Target, a bacterial toxin: MYEWDEDKEARNRAKHRIGFSSVWQFEWDTAVYERDDRYDYGEERFRAFGYIGERPFCLVYTPRGENLRIISLRPMHEKEARRYGISKR

Starting antibody Fv, numbered sequentially along each chain: VH: QVQLVQSGAEVKKPGASVKVSCKASGYTFNYFSISWVRQAPGQGIEWMGWIMANQGFANYAQKVQGRVTMTTDRSTSTAYMDLRSLRSDDTAVYYCARIGFAVNVPPESPEFRAVWGQGTTVTVSS VL: DVVMTQSPLSLPVTLGQPASISCRSSQSLTDSNGNSYLNWFQQRPGQSPRRLIYKNRPDPSGVPDRFSGSGSGTDFTLKISRVEAEDVGFYYCMQSYQTRYTFGGGTKVEIK

Backbone model:
């Protein structure tokens, strides 16, 4: 189950031209995961690097009960995709 | 039917390690986190951590950080909890449970239900 | 980590009468959408725990109507509208708002 803040979804769509509902097509089985400790968010956050269709994406999320709260979803940068071994197919 | 079946009881000496297994069936193992909890005799429930099955990424309770390793074997749909440097106060019933988050599961799926293993008694004595 | 405080520790009950168990958290468990990440588990003697309340609502698996969750923010209550003999056992609240889950200390329910 996915959930999100509607204001964050609107900002993400404006900035990255993708809505959070696309997370239903995210390929979790082949994704690379890491803890997102780049900042002190006041909560633990996680990143998943994986495909939606043939394109690599970076998904930032935090578990909330049985849900995943979606925080951001964006296409991966080219050097980022090479670093994680997730190139466009 | 959805099941979590745990390995049998263990008797250990202080300083040893124990590895408890939790075999899942009846659902898509890779899409769910598995939590481990324990309950010492006459005590409440203590959460030890969860592991996300599809990549083996784990998050541990602060109290057991450094002594516990949680892993999965996706080919056998089995989760493991390895607790090291055992002490007598680690004597407890250990449970695996599907009570946390999932990915790629529709909201109305029967796979969304909580499931508990039967428990594994670990006794640590000299 | 979020501290969960249950009260009472022991709750003697009379069959057929209502009962309530309190759970308080050290920080809010309610998000900006109004969802409360507070769960209740029942553990009957000799059994594995069972989830009764999921996100402060009856568990989707189906639980007896006499169980309900109420409250928000930092204060939550499990209510049993009419206690039955099979309700004897331990009850635990658990928060899943933070990624490190925490349980309350438990409440023993017994028939007086």

All structures and binding effects described here come from computational prediction, not from laboratory measurement.

## Step 1: heavy Q55N

Is heavy Q55N likely to improve, impair or maintain binding?

Prediction: It likely impairs binding severely, so the starting design remains the incumbent.

Heavy Q55, in CDR-H2, rests against target Y33. Asparagine keeps the amide but is one methylene shorter, and the variant has no reliable placement on the target. Reach may matter here, though one contact hardly explains so large a loss.

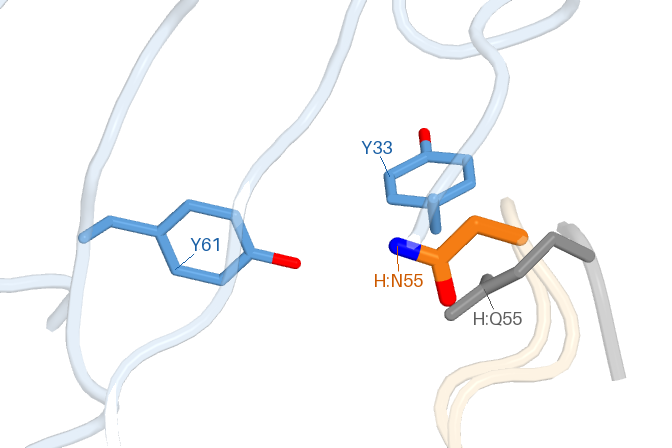
Heavy Q55N is overlaid near target Y33 and Y61, with the old side chain gray, the new one orange and target residues blue. Throughout, dashed lines are the polar contacts of just the one model drawn; the text counts only contacts that most of the models share.

## Step 2: heavy F101G

What happens to binding if heavy F101G is introduced?

Prediction: Binding decreases, and the swap is dropped.

In CDR-H3, the heavy F101 ring lies against target P63, E66 and L68. Glycine only grazes target N67, and the antibody sits differently. The ring probably helps fix the orientation by covering this partly nonpolar patch.

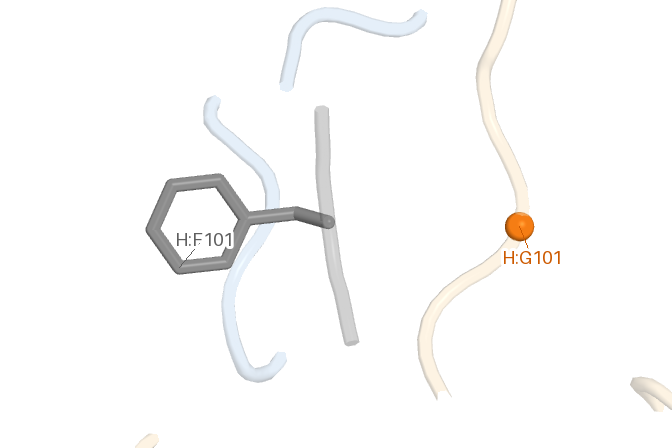
Heavy F101G is shown in overlay, with no target residue drawn.

## Step 3: heavy Q55F and I99R

What is the expected outcome of heavy Q55F with heavy I99R?

Prediction: Probably much weaker binding. Neither swap is kept.

Heavy Q55 touches target Y33, while heavy I99 in CDR-H3 has no consistent target contact. With both replaced, the model cannot place the antibody confidently. A rigid ring may fit poorly beside target Y33, or arginine's charge may disturb the base of CDR-H3, but the effects cannot be separated.

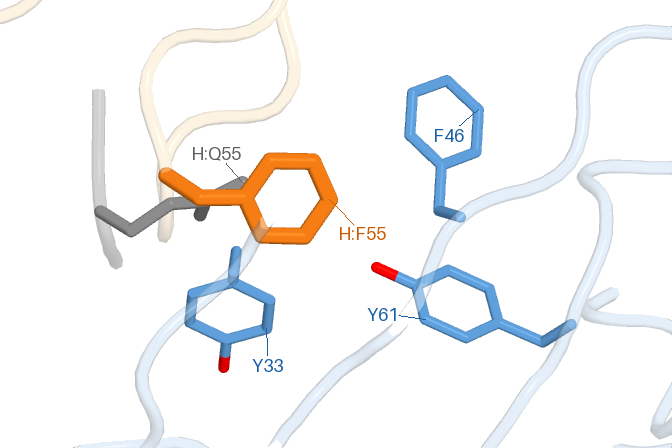
Heavy Q55F is shown with target Y33, F46 and Y61.

## Step 4: heavy F101V and light D31A

In which direction do heavy F101V and light D31A push binding?

Prediction: Downward, so the incumbent stays.

Valine gives up the ring's contacts with target P63, E66 and L68, merely brushing target M1 and N67, and the antibody shifts. Light D31, in CDR-L1, sits near the like charge of target E3, whereas alanine makes no lasting contact. The resemblance to step 2 suggests valine is too small, although alanine may contribute.

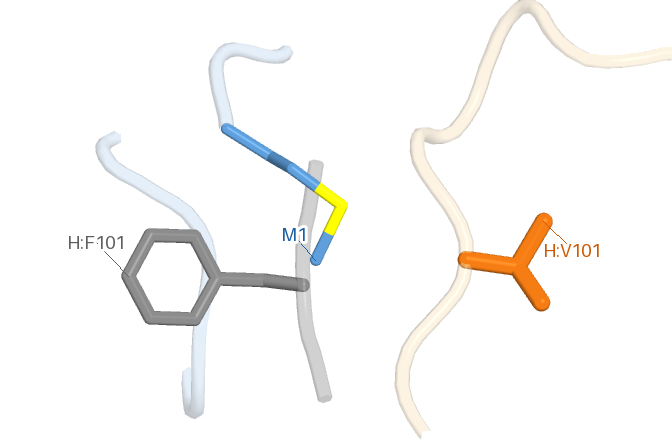
Heavy F101V is overlaid beside target M1.

## Step 5: heavy N54Q

Does heavy N54Q improve, impair or maintain binding?

Prediction: It likely improves binding, and this variant becomes the incumbent.

Heavy N54, in CDR-H2, hydrogen-bonds to the backbone of target W28 and leans on target Y33. Glutamine keeps both contacts and also bonds to the backbone of target D29, so its extra reach plausibly explains the gain. Elsewhere, heavy Q55 meets target Y61, while light R100 loses its salt bridge to target E44.

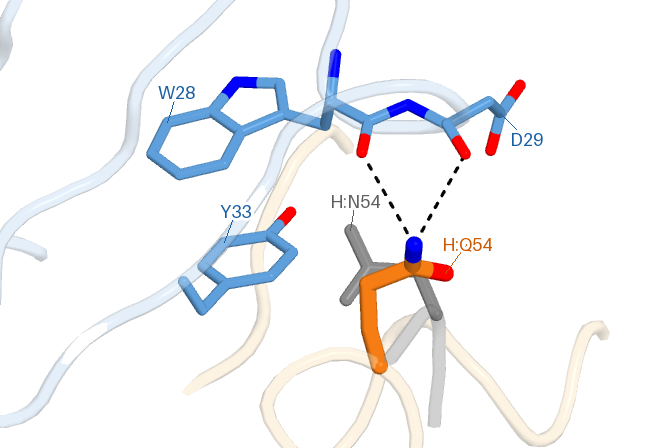
Heavy N54Q is shown with target W28, D29 and Y33.

## Step 6: heavy N104M and P107M

Suppose heavy N104M and heavy P107M go in together. What happens to binding?

Prediction: Binding falls sharply, and both are discarded.

In CDR-H3, heavy M104 retains asparagine's contact with target W28 and adds target Y2, while heavy M107 loses proline's faint touch on target M1. Heavy M52 gains contact with target F46, but heavy Y31 loses its hydrogen bond and packing with target D29, and heavy Q55 leaves target Y61. Removing proline may loosen the loop, though neither swap is tested alone.

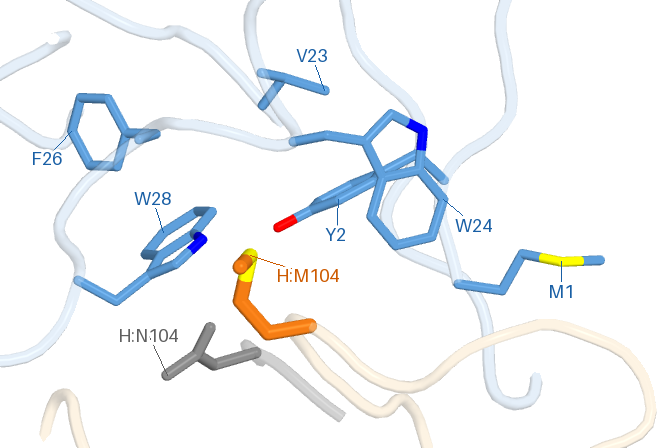
Heavy N104M is shown with nearby target residues, including Y2, W24 and W28.

## Step 7: light D31N

What binding outcome is expected from light D31N?

Prediction: Probably greatly diminished binding, so aspartate stays.

Light D31 lies close to target E3, so a neutral amide might seem to relieve repulsion. Instead, no dependable binding arrangement emerges. The contacts do not explain why.

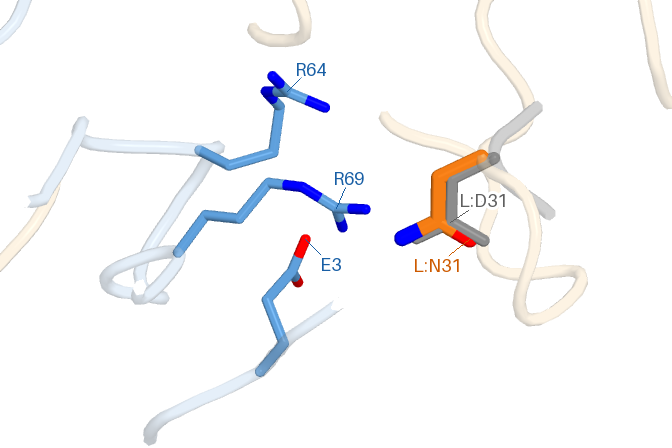
Light D31N is overlaid near target E3, R64 and R69.

## Step 8: heavy F101G

Which way does heavy F101G push binding now that heavy Q54 is present?

Prediction: Steeply downward. The incumbent stands.

Here heavy F101 both covers target P63, E66 and L68 and shares a backbone hydrogen bond with target G65. Glycine leaves only glancing contacts with target M1 and N67 in an altered orientation. The CDR-H2 gain apparently cannot compensate for the missing ring.

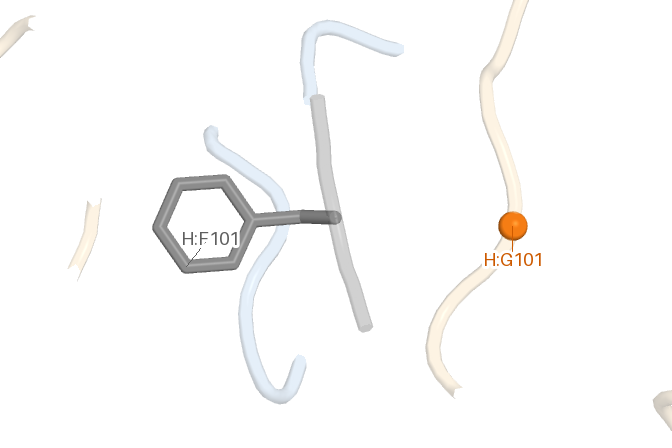
Heavy F101G appears in overlay, without any target residue drawn.

## Step 9: light D31V

Would light D31V improve, impair or maintain binding?

Prediction: It likely impairs binding badly and is not kept.

Valine removes the negative charge beside target E3, yet the antibody again lacks a trustworthy placement. All three variants that replace this aspartate fare poorly, suggesting that its carboxylate supports the loop's shape or the wider charge balance.

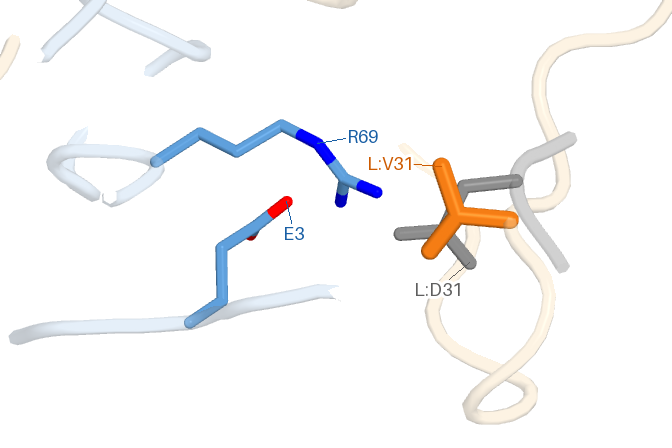
Light D31V is shown with target E3 and R69.

## Step 10: heavy F112L and light S96Y

What happens to binding with heavy F112L and light S96Y?

Prediction: Binding increases, and both swaps join the incumbent.

Heavy F112, in CDR-H3, rests on target E66, whereas leucine has no stable contact. In CDR-L3, light Y96 preserves serine's backbone hydrogen bond to target G65, lies against target G65 and E66, and hydrogen-bonds to the latter.

The salt bridge to target E66 passes from light R51 to light K55. Heavy W50 gains contact with target P63, and heavy F101 loses its bond to target G65. Tyrosine may fill space that leucine frees, but the credit belongs to the pair.

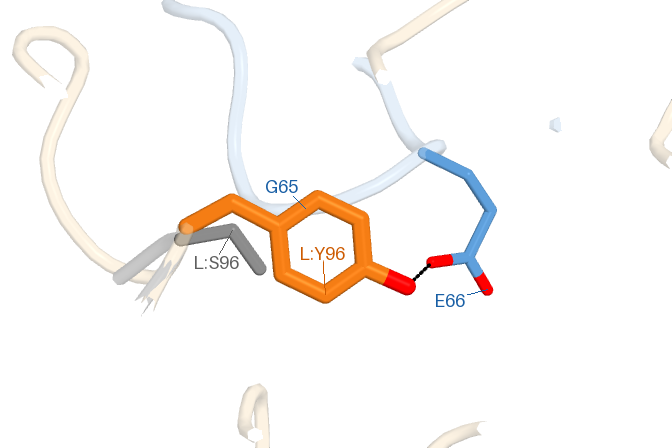
Light S96Y is shown with target G65 and E66.

## Step 11: heavy F57D

What is the expected effect of heavy F57D?

Prediction: Probably far weaker binding, so phenylalanine remains.

Heavy F57, in CDR-H2, spans target Y33, E34, R35 and F46. Aspartate trades this for a salt bridge to target R35. Heavy Q55 also stops packing against target Y61, as does light Y96 against target E66. A charge pair seems a poor substitute for the ring's broad surface.

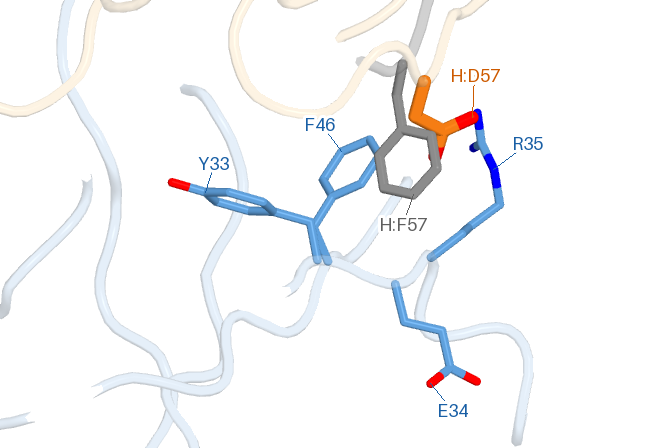
Heavy F57D is shown with target Y33, E34, R35 and F46.

## Step 12: light Y54H

In which direction does light Y54H move binding?

Prediction: Nowhere much, and the incumbent is retained.

At this framework position, tyrosine and histidine both touch and hydrogen-bond to target E66, so either polar ring appears adequate. Other shifts may cancel out: light R100 regains its salt bridge to target E44, heavy Y31 releases target D29, and heavy Q54 moves its packing from target Y33 to D29.

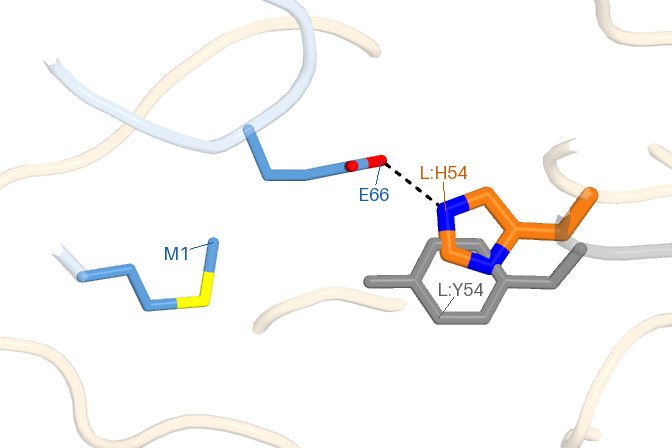
Light Y54H is shown with target M1 and E66.

## Step 13: heavy P107V and light Y37D

Do heavy P107V and light Y37D improve, impair or maintain binding?

Prediction: They likely impair it, and neither carries forward.

Heavy P107 sits against target M1 and W24, which valine only skims. Light Y37, in CDR-L1, hydrogen-bonds to target E3 and contacts target R64 and G65. Aspartate keeps only the last of these and brings a like charge near target E66. Light S32 picks up a bond to target E3, while light Y97 loses one to target R64. Lost packing and repulsion could both contribute.

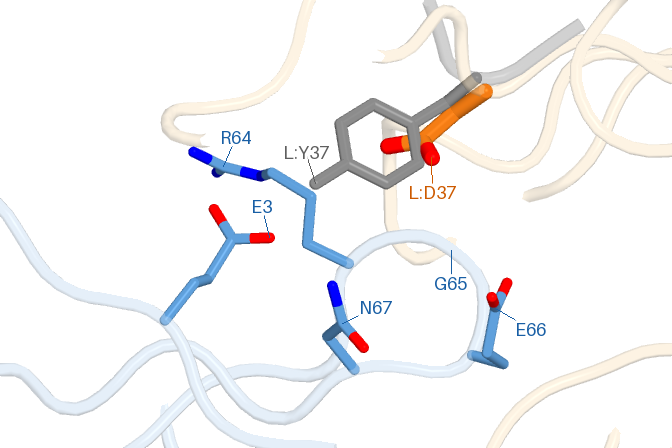
Light Y37D is shown with target E3, R64, G65, E66 and N67.

## Step 14: heavy V103I

If heavy V103I is introduced, what happens to binding?

Prediction: Binding rises, making this variant the incumbent.

In CDR-H3, valine and isoleucine both nestle against target W28 and L68, while heavy Q55 loses its packing against target Y61. The added methylene may fill the hydrophobic patch more snugly, though no new contact accounts for the gain.

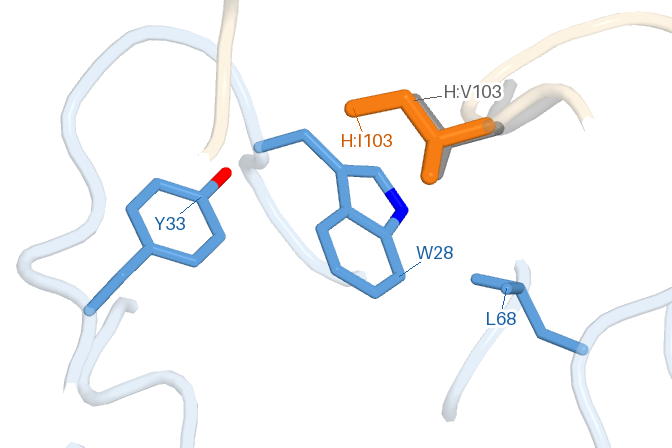
Heavy V103I is shown with target W28, Y33 and L68.

## Step 15: heavy F57K and light T99S

What outcome is expected from heavy F57K with light T99S?

Prediction: Probably a large loss of binding. Both are dropped.

Lysine scarcely engages target Y33, E34, R35 and F46, which phenylalanine covers, and its charge may be unwelcome beside that arginine. In CDR-L3, serine lacks threonine's methyl group and makes fainter contact with target E44 and P63. Losing the ring fits step 11, but either swap could contribute.

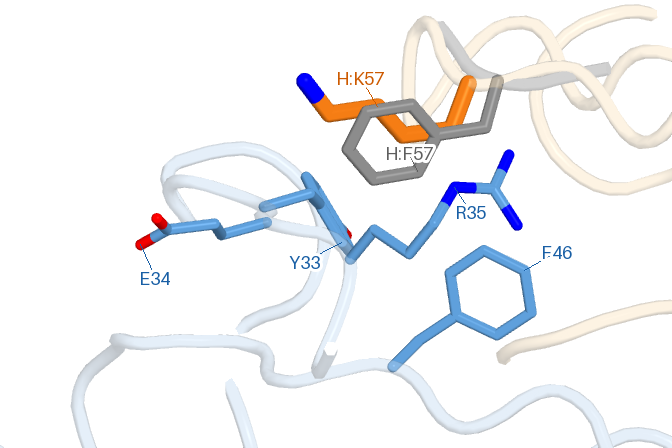
Heavy F57K is shown with target Y33, E34, R35 and F46.

## What does this target want from a binder?

The best design carries heavy N54Q, V103I and F112L plus light S96Y, and is predicted to bind far better than the start.

Final design: VH: QVQLVQSGAEVKKPGASVKVSCKASGYTFNYFSISWVRQAPGQGIEWMGWIMAQQGFANYAQKVQGRVTMTTDRSTSTAYMDLRSLRSDDTAVYYCARIGFAINVPPESPELRAVWGQGTTVTVSS VL: DVVMTQSPLSLPVTLGQPASISCRSSQSLTDSNGNSYLNWFQQRPGQSPRRLIYKNRPDPSGVPDRFSGSGSGTDFTLKISRVEAEDVGFYYCMQYYQTRYTFGGGTKVEIK

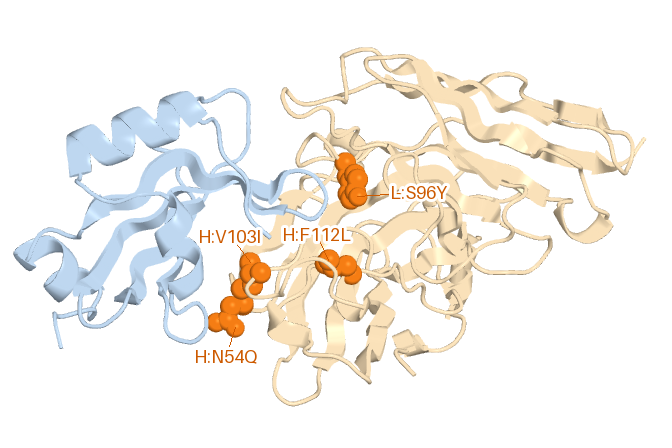
The final complex shows the target in pale blue, the binder in pale orange and the changed side chains as orange spheres.

The predictions favor aromatic rings at heavy 57, against target Y33, R35 and F46, and at heavy 101, against target P63, E66 and L68. They prefer isoleucine at heavy 103 beside target W28, and glutamine at heavy 54 and 55, reaching the target's W28–D29 backbone and Y61 respectively.

Around the target's R64–E66 turn, they favor rings that can hydrogen-bond: light Y96 (tested only with heavy L112), tyrosine or histidine at light 54, and probably light Y37. Light K55 supplies a complementary charge.

They disfavor shrinking heavy F101, putting a charge at heavy 57, shortening heavy Q55 and neutralizing light D31, despite its acidic neighbor. Replacing heavy P107 also looks risky, though that evidence comes only from paired swaps.